# A minibinder against a bacterial hemerythrin-like protein

The starting design was a 63-residue helical minibinder that sat with its second and third helices against a bacterial hemerythrin-like domain-containing protein.

Target sequence: METISNYLASDHRQCDDYFAMAEEFAAKQDWPATTASFEQFHSAMAHHFGMEEQVLFPAFERETGNTMGPTRMMRMEHEQMRDLFTHMAAAVAAQDADEYAGLSETLLIMLQQHNLKEEQVLYPMSDQALGARVPELLKQMKEAPGSAG

Starting binder sequence: QPVDKEELEELVEEALEAGMDAEDIEMVMPLDDPKMQRIFVKVLKQQLPKLKKKKKKKKKKKQ

Co-folded model of the target and the binder:
């Protein structure tokens, strides 16, 4: 049965794969491939954040009556990562391998910790809290546009 | 409905000992929100067997 936990964790794995591809090409200093693969990664992350920010987080907040807990923390971390994406895009455009490598090391740690919080706490709590509404929410998430920012 | 706070605290202690990150727990525990705490109790009960299995596998690999 498809759940919030398994659907979004699977999307995390897809985003991880795109990140790893961009890392591989940047390490080889293959800038055309790095540009293409980083844009693919960035787009996948924007889509992932869009599903959460437009569908999951509002549904969780409405159901629990709480906007100051896990979803607030995840929204704050999304903004921190968006800032990293902007700097990484600039490093790719400048073909600055050392700057990109440093930013990507920071992002890897932040992303791993962020995804773990969601997979261990927020997603299972969402499945419990939202119950029979989960199939409808998954449909809405699959239809949600990616975050443009 | 009130939460069994003693049960919640015991589950949290077990989760930390089994390797759950304290930061994960801190997303929920400071809220003092009974509905959130009831949901979290159910989640911890589901996750604890999985965490304990992962910890046992880690110990075997280290040996």
């Amino acid at each position: 049965m498809e759940t919030i936990s398994n659907y979004l964790a699977s999307d995390h794995r897809q985003c991880d794969d795109y990140f790893a591809m961009a890392e591989e090409f940047a390490a080889k200093q293959d800038w055309p491939a790095t540009t293409a693969s980083f844009e693919q990664f960035h787009s996948a992350m924007a889509h992932h954040f869009g599903m959460e920010e437009q569908v999951l987080f509002p549904a969780f907040e409405r159901e629990t009556g709480n906007t100051m807990g896990p979803t607030r923390m995840m929204r704050m971390e999304h903004e921190q990562m968006r800032d990293l994406f902007t700097h990484m895009a600039a490093a790719v455009a400048a073909q600055d391998a050392d700057e990109y490598a440093g930013l990507s090391e920071t992002l890897l740690i932040m992303l791993q910790q962020h995804n773990l919080k969601e997979e261990q706490v927020l997603y299972p709590m969402s499945d419990q809290a939202l119950g029979a509404r989960v199939p409808e929410l998954l449909k809405q998430m699959k239809e949600a546009p990616g975050s443009a920012g | 409905q009130p939460v069994d706070k003693e049960e919640l605290e015991e589950l949290v202690e077990e989760a930390l000992e089994a390797g759950m990150d304290a930061e994960d727990i801190e997303m929920v525990m400071p809220l003092d929100d009974p509905k959130m705490q009831r949901i979290f109790v159910k989640v911890l009960k589901q996750q604890l067997p999985k965490l304990k299995k992962k910890k046992k596998k880690k110990k075997k690999k280290k040996q």

All structures and binding effects described here were predicted by computation, and none was measured.

From the binder's second helix, Met27 lay against target Pro70, Met73, Lys117 and Val121, and Val28 met target Met125. Binder Glu23 and Asp24 both touched target Lys117. From the third helix, Met36, Ile39, Phe40 and Val43 gathered around target Met125 in a hydrophobic cluster, while Lys35 formed a salt bridge with target Glu63.

Each design introduced one or two replacements into the running best, initially this starting binder, and was compared with it.

## The surfaces around target Gln128 and Lys117

Predicted binding after Gln46Thr was essentially unchanged. The glutamine, in the binder's third helix, only grazed target Gln128, and threonine did the same. Exchanging polar side chains at so peripheral a site apparently mattered little, and the starting design remained the running best.

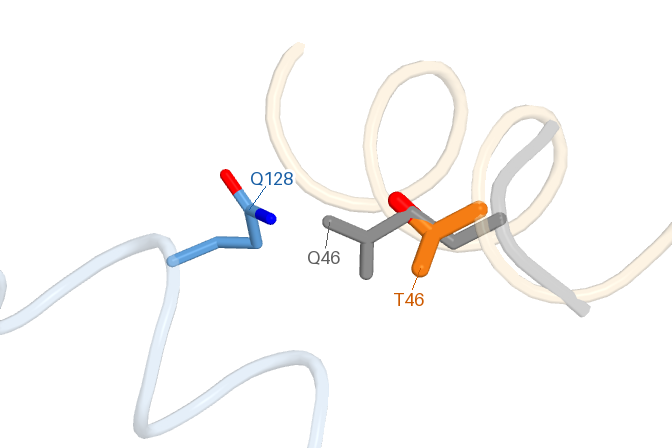
Gln46Thr beside target Gln128, with the old side chain in gray, the new one in orange and the target in blue. These views use one predicted model apiece and draw its polar contacts as dashes; the text goes by what most predictions agree on, which may be fewer bonds.

If tested, Met27Arg would be expected to come out behind the running best. Methionine had spanned target Pro70, Met73, Lys117 and Val121, whereas arginine kept only Met73, and binder Glu23 lost its salt bridge to target Lys117. A positive charge probably suited neither the largely nonpolar surface nor the nearby lysine. Despite some new packing elsewhere, the replacement was dropped.

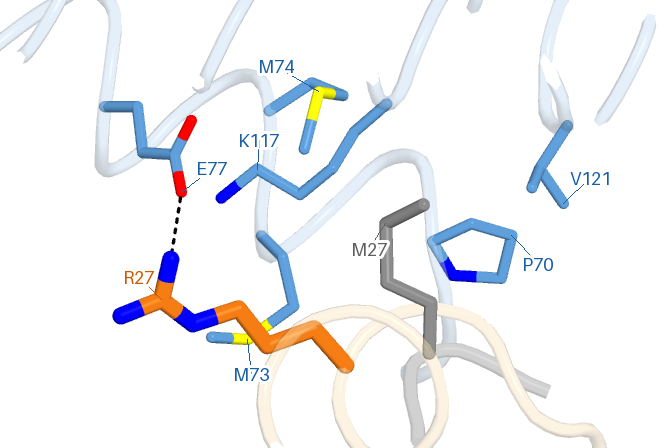
Met27Arg among target Pro70, Met73, Met74, Glu77, Lys117 and Val121.

Modelling indicated that Glu23Asp with Gln46His left the interface about as strong as before. The shorter aspartate gave up the packing and salt bridge with target Lys117, and histidine made no lasting target contact. Binder Met27 also slipped off target Val121. The salt bridge therefore seemed dispensable, at least in this pairing, and the running best stood.

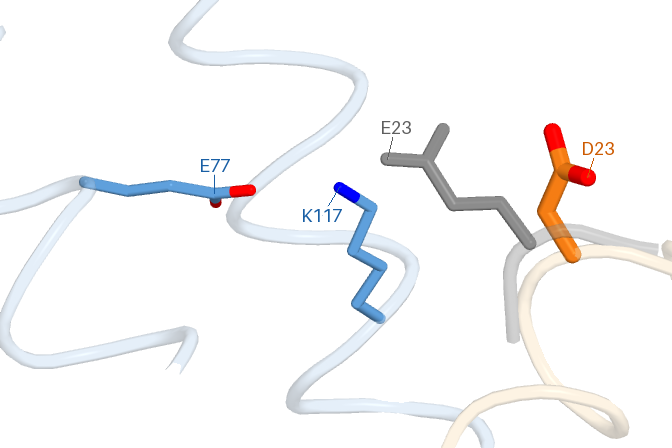
Glu23Asp near target Glu77 and Lys117.

## The patch around target Met125

Computed binding after Ile39Val with Phe40Lys was greatly reduced. Both original third-helix residues had rested on target Met125, with the isoleucine also reaching target Ala129 and the phenylalanine target Val121. The altered binder could not be placed reliably and was discarded. The cost of burying a lysine was a plausible cause, although its effect could not be separated from that of the smaller valine.

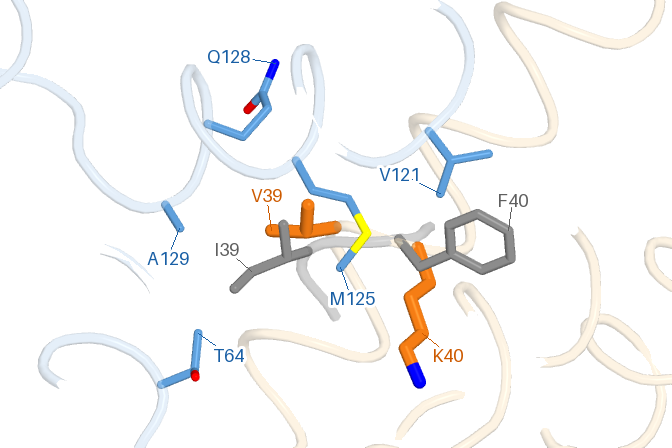
Ile39Val and Phe40Lys with target Thr64, Val121, Met125, Gln128 and Ala129.

The Val43Gln design was predicted to fall far behind the running best. Valine, a turn farther along the same helix, had fitted against target Pro124 and Met125. With glutamine, no dependable bound arrangement emerged. A longer, polar side chain presumably fitted poorly where a compact hydrocarbon had been, and valine stayed.

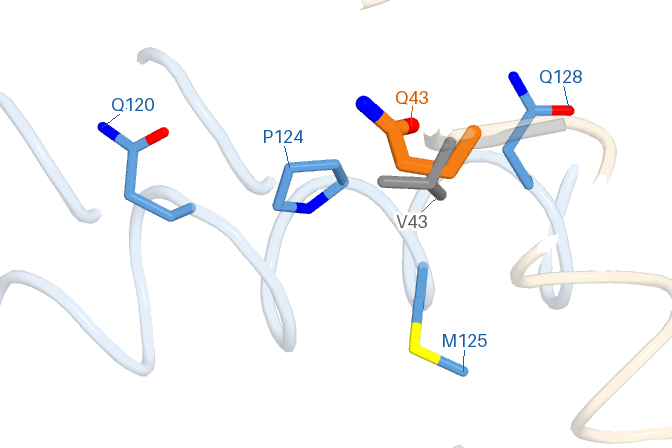
Val43Gln facing target Gln120, Pro124, Met125 and Gln128.

## The second helix and the start of the third

According to the model, Glu23Leu with Lys54Arg weakened the interface. Leucine lost the glutamate's salt bridge and packing with target Lys117, while position 54, late in the third helix, merely brushed target Gln120 with either side chain. Because the earlier aspartate design had lost the same interactions without penalty, the contacts did not explain the decline. Neither replacement was kept.

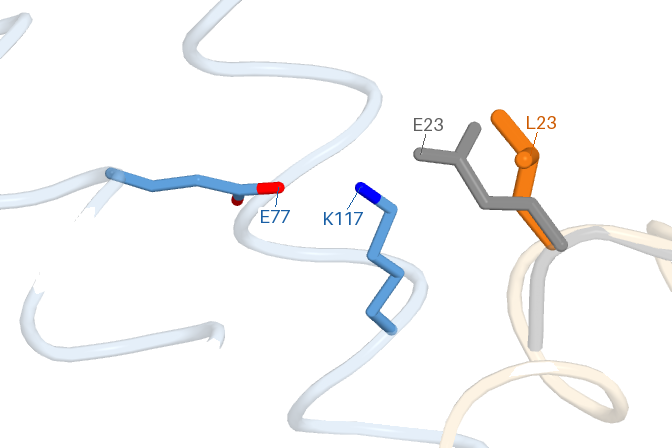
Glu23Leu near target Glu77 and Lys117.

Predicted binding after Met36Glu fell sharply. Near the start of the third helix, methionine had nestled among target Phe60, Thr64, Asn66, Pro70 and Met125. The glutamate design had no reliable placement on the target and was set aside. A carboxylate would probably have had to shed water in this largely nonpolar site with little compensation.

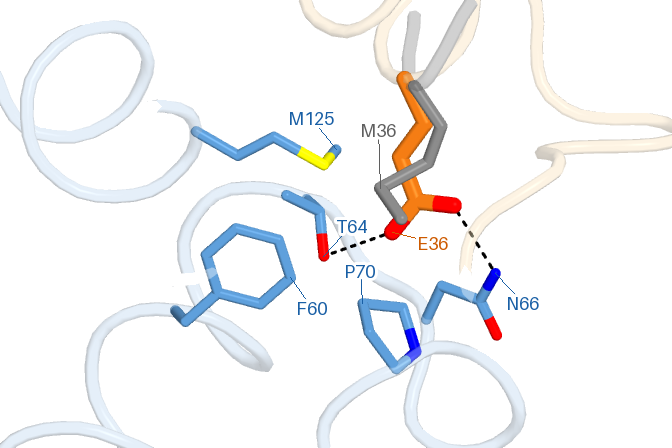
Met36Glu among target Phe60, Thr64, Asn66, Pro70 and Met125.

In a test, Asp24Pro with Ile39Lys would be expected to trail the running best. Proline kept the aspartate's contacts with target Lys117 and Val121 and added Leu116 and Gln120, and the binder's preceding loop also gained packing. Lysine at position 39, however, retained target Ala129 and lost Met125. That hydrophobic loss may have outweighed the gains, or proline may have strained the second helix. The pair was not carried forward.

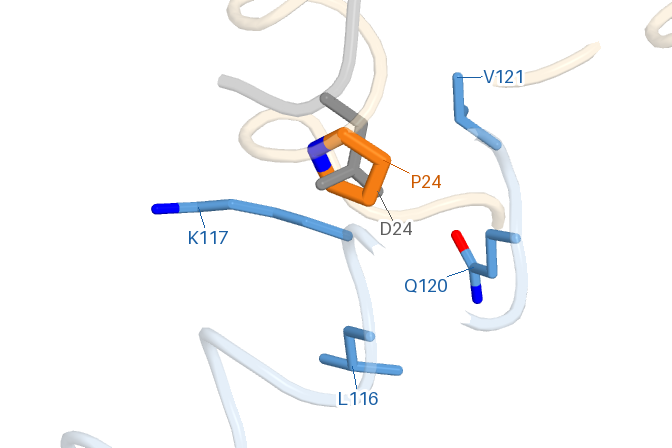
Asp24Pro against target Leu116, Lys117, Gln120 and Val121.

## Along the target from Leu116 to Ala129

The model indicated that Lys42Pro strengthened the interface, and this design became the running best. Proline lay against target Gln128 as lysine had. Binder Ile39 gained contact with target Gln128 and binder Gln47 with target Gln120, while binder Glu23, Asp24 and Leu31 lost some packing. Proline usually disturbs a helix, but here it may have adjusted the seating of the third helix favorably.

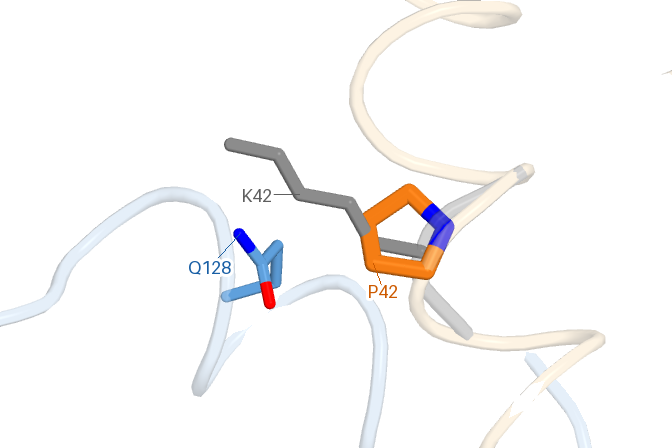
Lys42Pro beside target Gln128.

Computed binding after Asp24Ser improved, and the serine was carried forward. Like the aspartate, it touched target Lys117, so the visible gains lay elsewhere. In the binder's adjoining loop, Asp21 now met target Leu116 and made a backbone hydrogen bond to target Gln120, although binder Gln47 lost its packing on that glutamine. A small, neutral residue at position 24 probably let the loop settle closer.

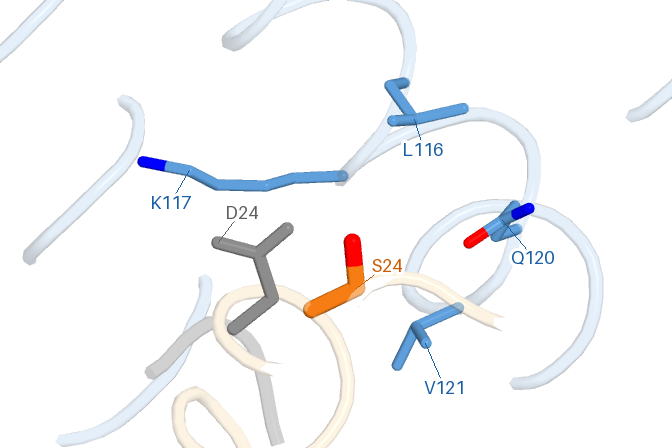
Asp24Ser with target Leu116, Lys117, Gln120 and Val121.

Asp21Ala with Phe40Leu was predicted to come out ahead of the running best, and both replacements were kept. Alanine preserved the contact with target Leu116 and the backbone hydrogen bond to target Gln120, neither of which required a carboxylate. Leucine stayed on target Met125 but left target Val121, which binder Met20 now touched. Binder Ser24 also gained a hydrogen bond to target Gln120. The smaller side chains may have allowed a closer fit, but neither could be credited alone.

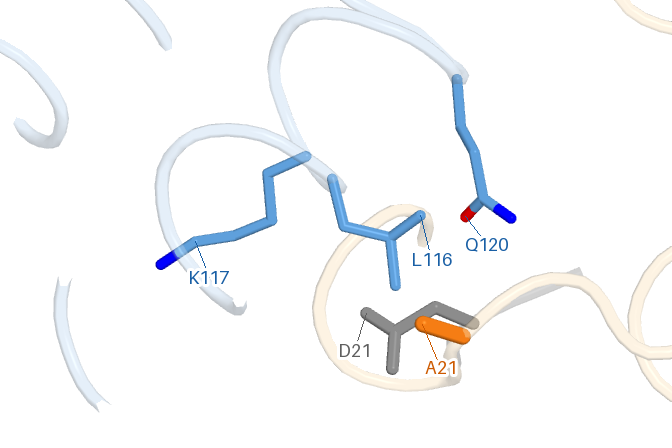
Asp21Ala near target Leu116, Lys117 and Gln120.

In the model, Ala21Pro with Ile39Leu weakened the interface, and the pair was dropped. Proline, which has no backbone amide hydrogen, still touched target Leu116 but lost the hydrogen bond to target Gln120. Leucine kept the isoleucine's contacts with target Met125, Gln128 and Ala129, yet binder Leu40 came away from target Met125 and binder Val43 from target Gln128. Either the missing bond or the disturbed packing could have been responsible.

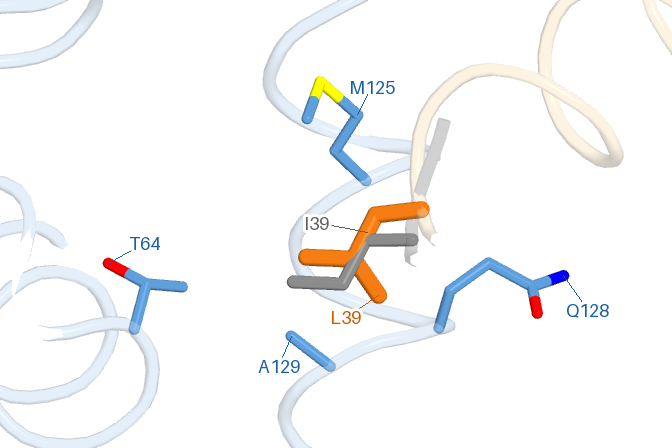
Ile39Leu with target Thr64, Met125, Gln128 and Ala129.

## The binder's first and second helices

Predicted binding after Glu23Asp, now made alone, was about the same. In the running best, the glutamate leaned on target Lys117 without a salt bridge, and aspartate preserved both that contact and the negative charge. Side-chain length seemed unimportant between these two acids, and glutamate was retained.

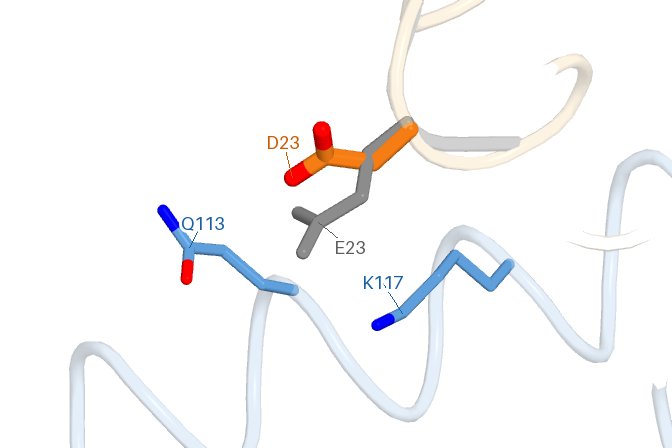
Glu23Asp near target Gln113 and Lys117.

If tested, Ala22Pro would be expected to finish level with the running best. Neither residue made a persistent target contact. The position lay at the beginning of the second helix, where proline is generally easier to accommodate, which may explain the tolerance. The running best was unchanged.

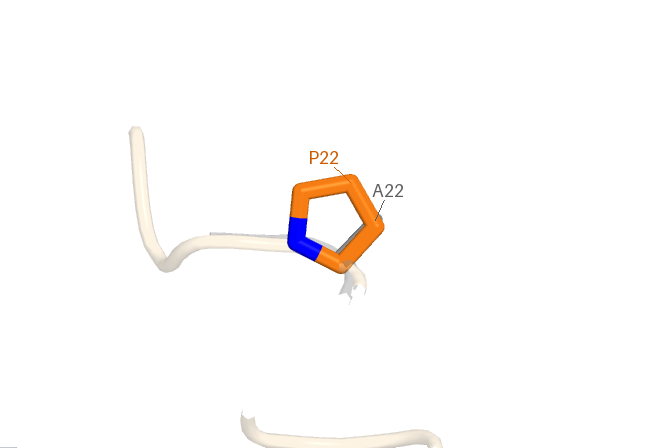
Ala22Pro, with no target residue close enough to be drawn.

Modelling suggested that Glu6Ala left the strength of the interface intact. This first-helix position had no sustained contact with the target before or after the replacement, so removing its charge presumably altered little at the binding surface. The alanine was not adopted.

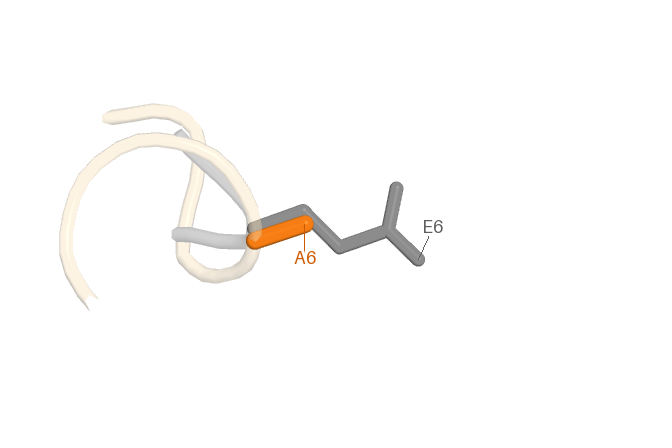
Glu6Ala, with no target residue near enough to appear.

## The flanks at target Glu63 and Gln120

Computed binding after Lys35Arg with Ile39Leu was reduced, and neither replacement was kept. Arginine maintained the hydrogen bond to the backbone of target Glu63 and the contact with target Thr64, but lost the salt bridge to that glutamate. Leucine again kept the isoleucine's partners, while binder Leu40 and Val43 again lost target Met125 and Gln128, respectively. The recurrence suggested that leucine's different branching unsettled its neighbors, although Ile39Leu was never examined alone.

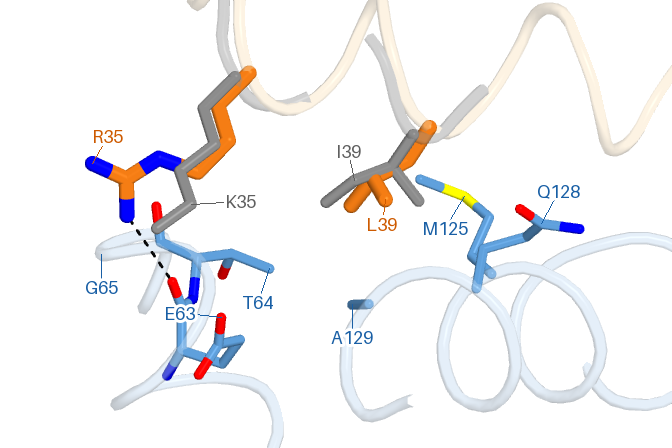
Lys35Arg and Ile39Leu with target Glu63, Thr64, Met125, Gln128 and Ala129.

The design carrying Ala21Lys and Ser24Arg was predicted to land far behind the running best and was discarded. Arginine made hydrogen bonds to target Gln113 and Gln120 and lay along target Leu116, Lys117 and Gln120. Lysine, however, only skimmed target Gln113, losing the alanine's contact with target Leu116 and its backbone bond to target Gln120. Binder Met20, Met27 and Val43 also lost some packing. Two long, positive side chains near target Lys117 may have brought crowding and repulsion that the new contacts could not offset.

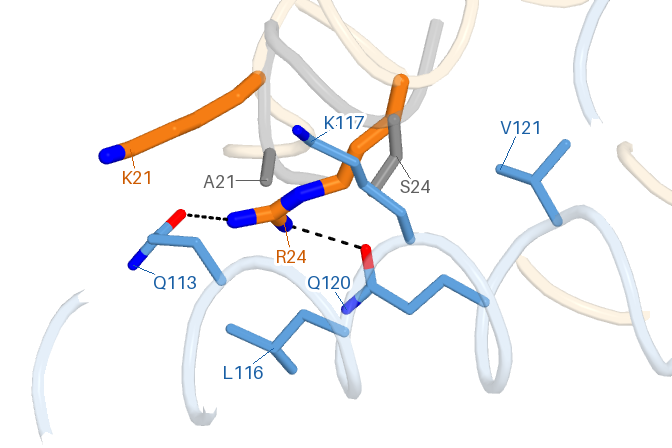
Ala21Lys and Ser24Arg with target Gln113, Leu116, Lys117, Gln120 and Val121.

## The interface as a whole

The best design combined Asp21Ala, Asp24Ser, Phe40Leu and Lys42Pro. Its predicted binding was far better than that of the starting design, and its interface was modelled with confidence.

Final binder sequence: QPVDKEELEELVEEALEAGMAAESIEMVMPLDDPKMQRILVPVLKQQLPKLKKKKKKKKKKKQ

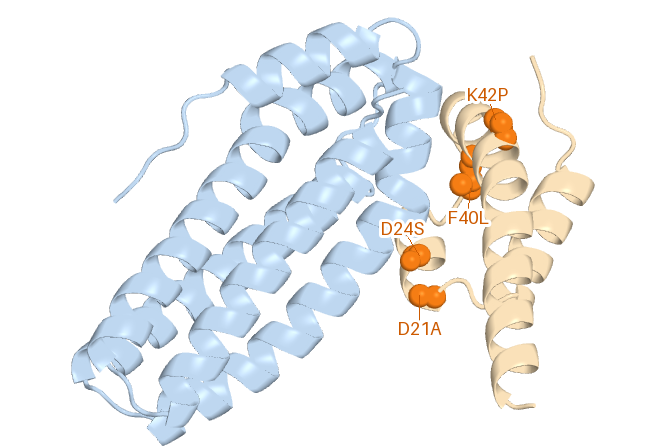
The final complex, with the target in pale blue, the binder in pale orange and the side chains that differ from the start as orange spheres.

The predictions favored a hydrophobic center, with binder Met27 against target Pro70, Met73, Met74, Val121 and Leu122, and binder Val28, Met36, Ile39, Leu40 and Val43 around target Met125. On one flank, they favored small, neutral residues at binder positions 21 and 24, where the alanine backbone and the serine formed hydrogen bonds to target Gln120. Elsewhere, the preferred design had binder Lys35 paired with target Glu63 and binder Pro42 beside target Gln128. Binder positions 6, 22 and 46 tolerated the replacements tried, and position 23 accepted either acid.

The predictions disfavored charged or polar side chains in the center, most directly at binder positions 27, 36 and 43. On the less certain evidence of paired replacements, they also argued against lysine at 39 or 40, leucine at 39, proline at 21, and long, positive side chains at 21 and 24.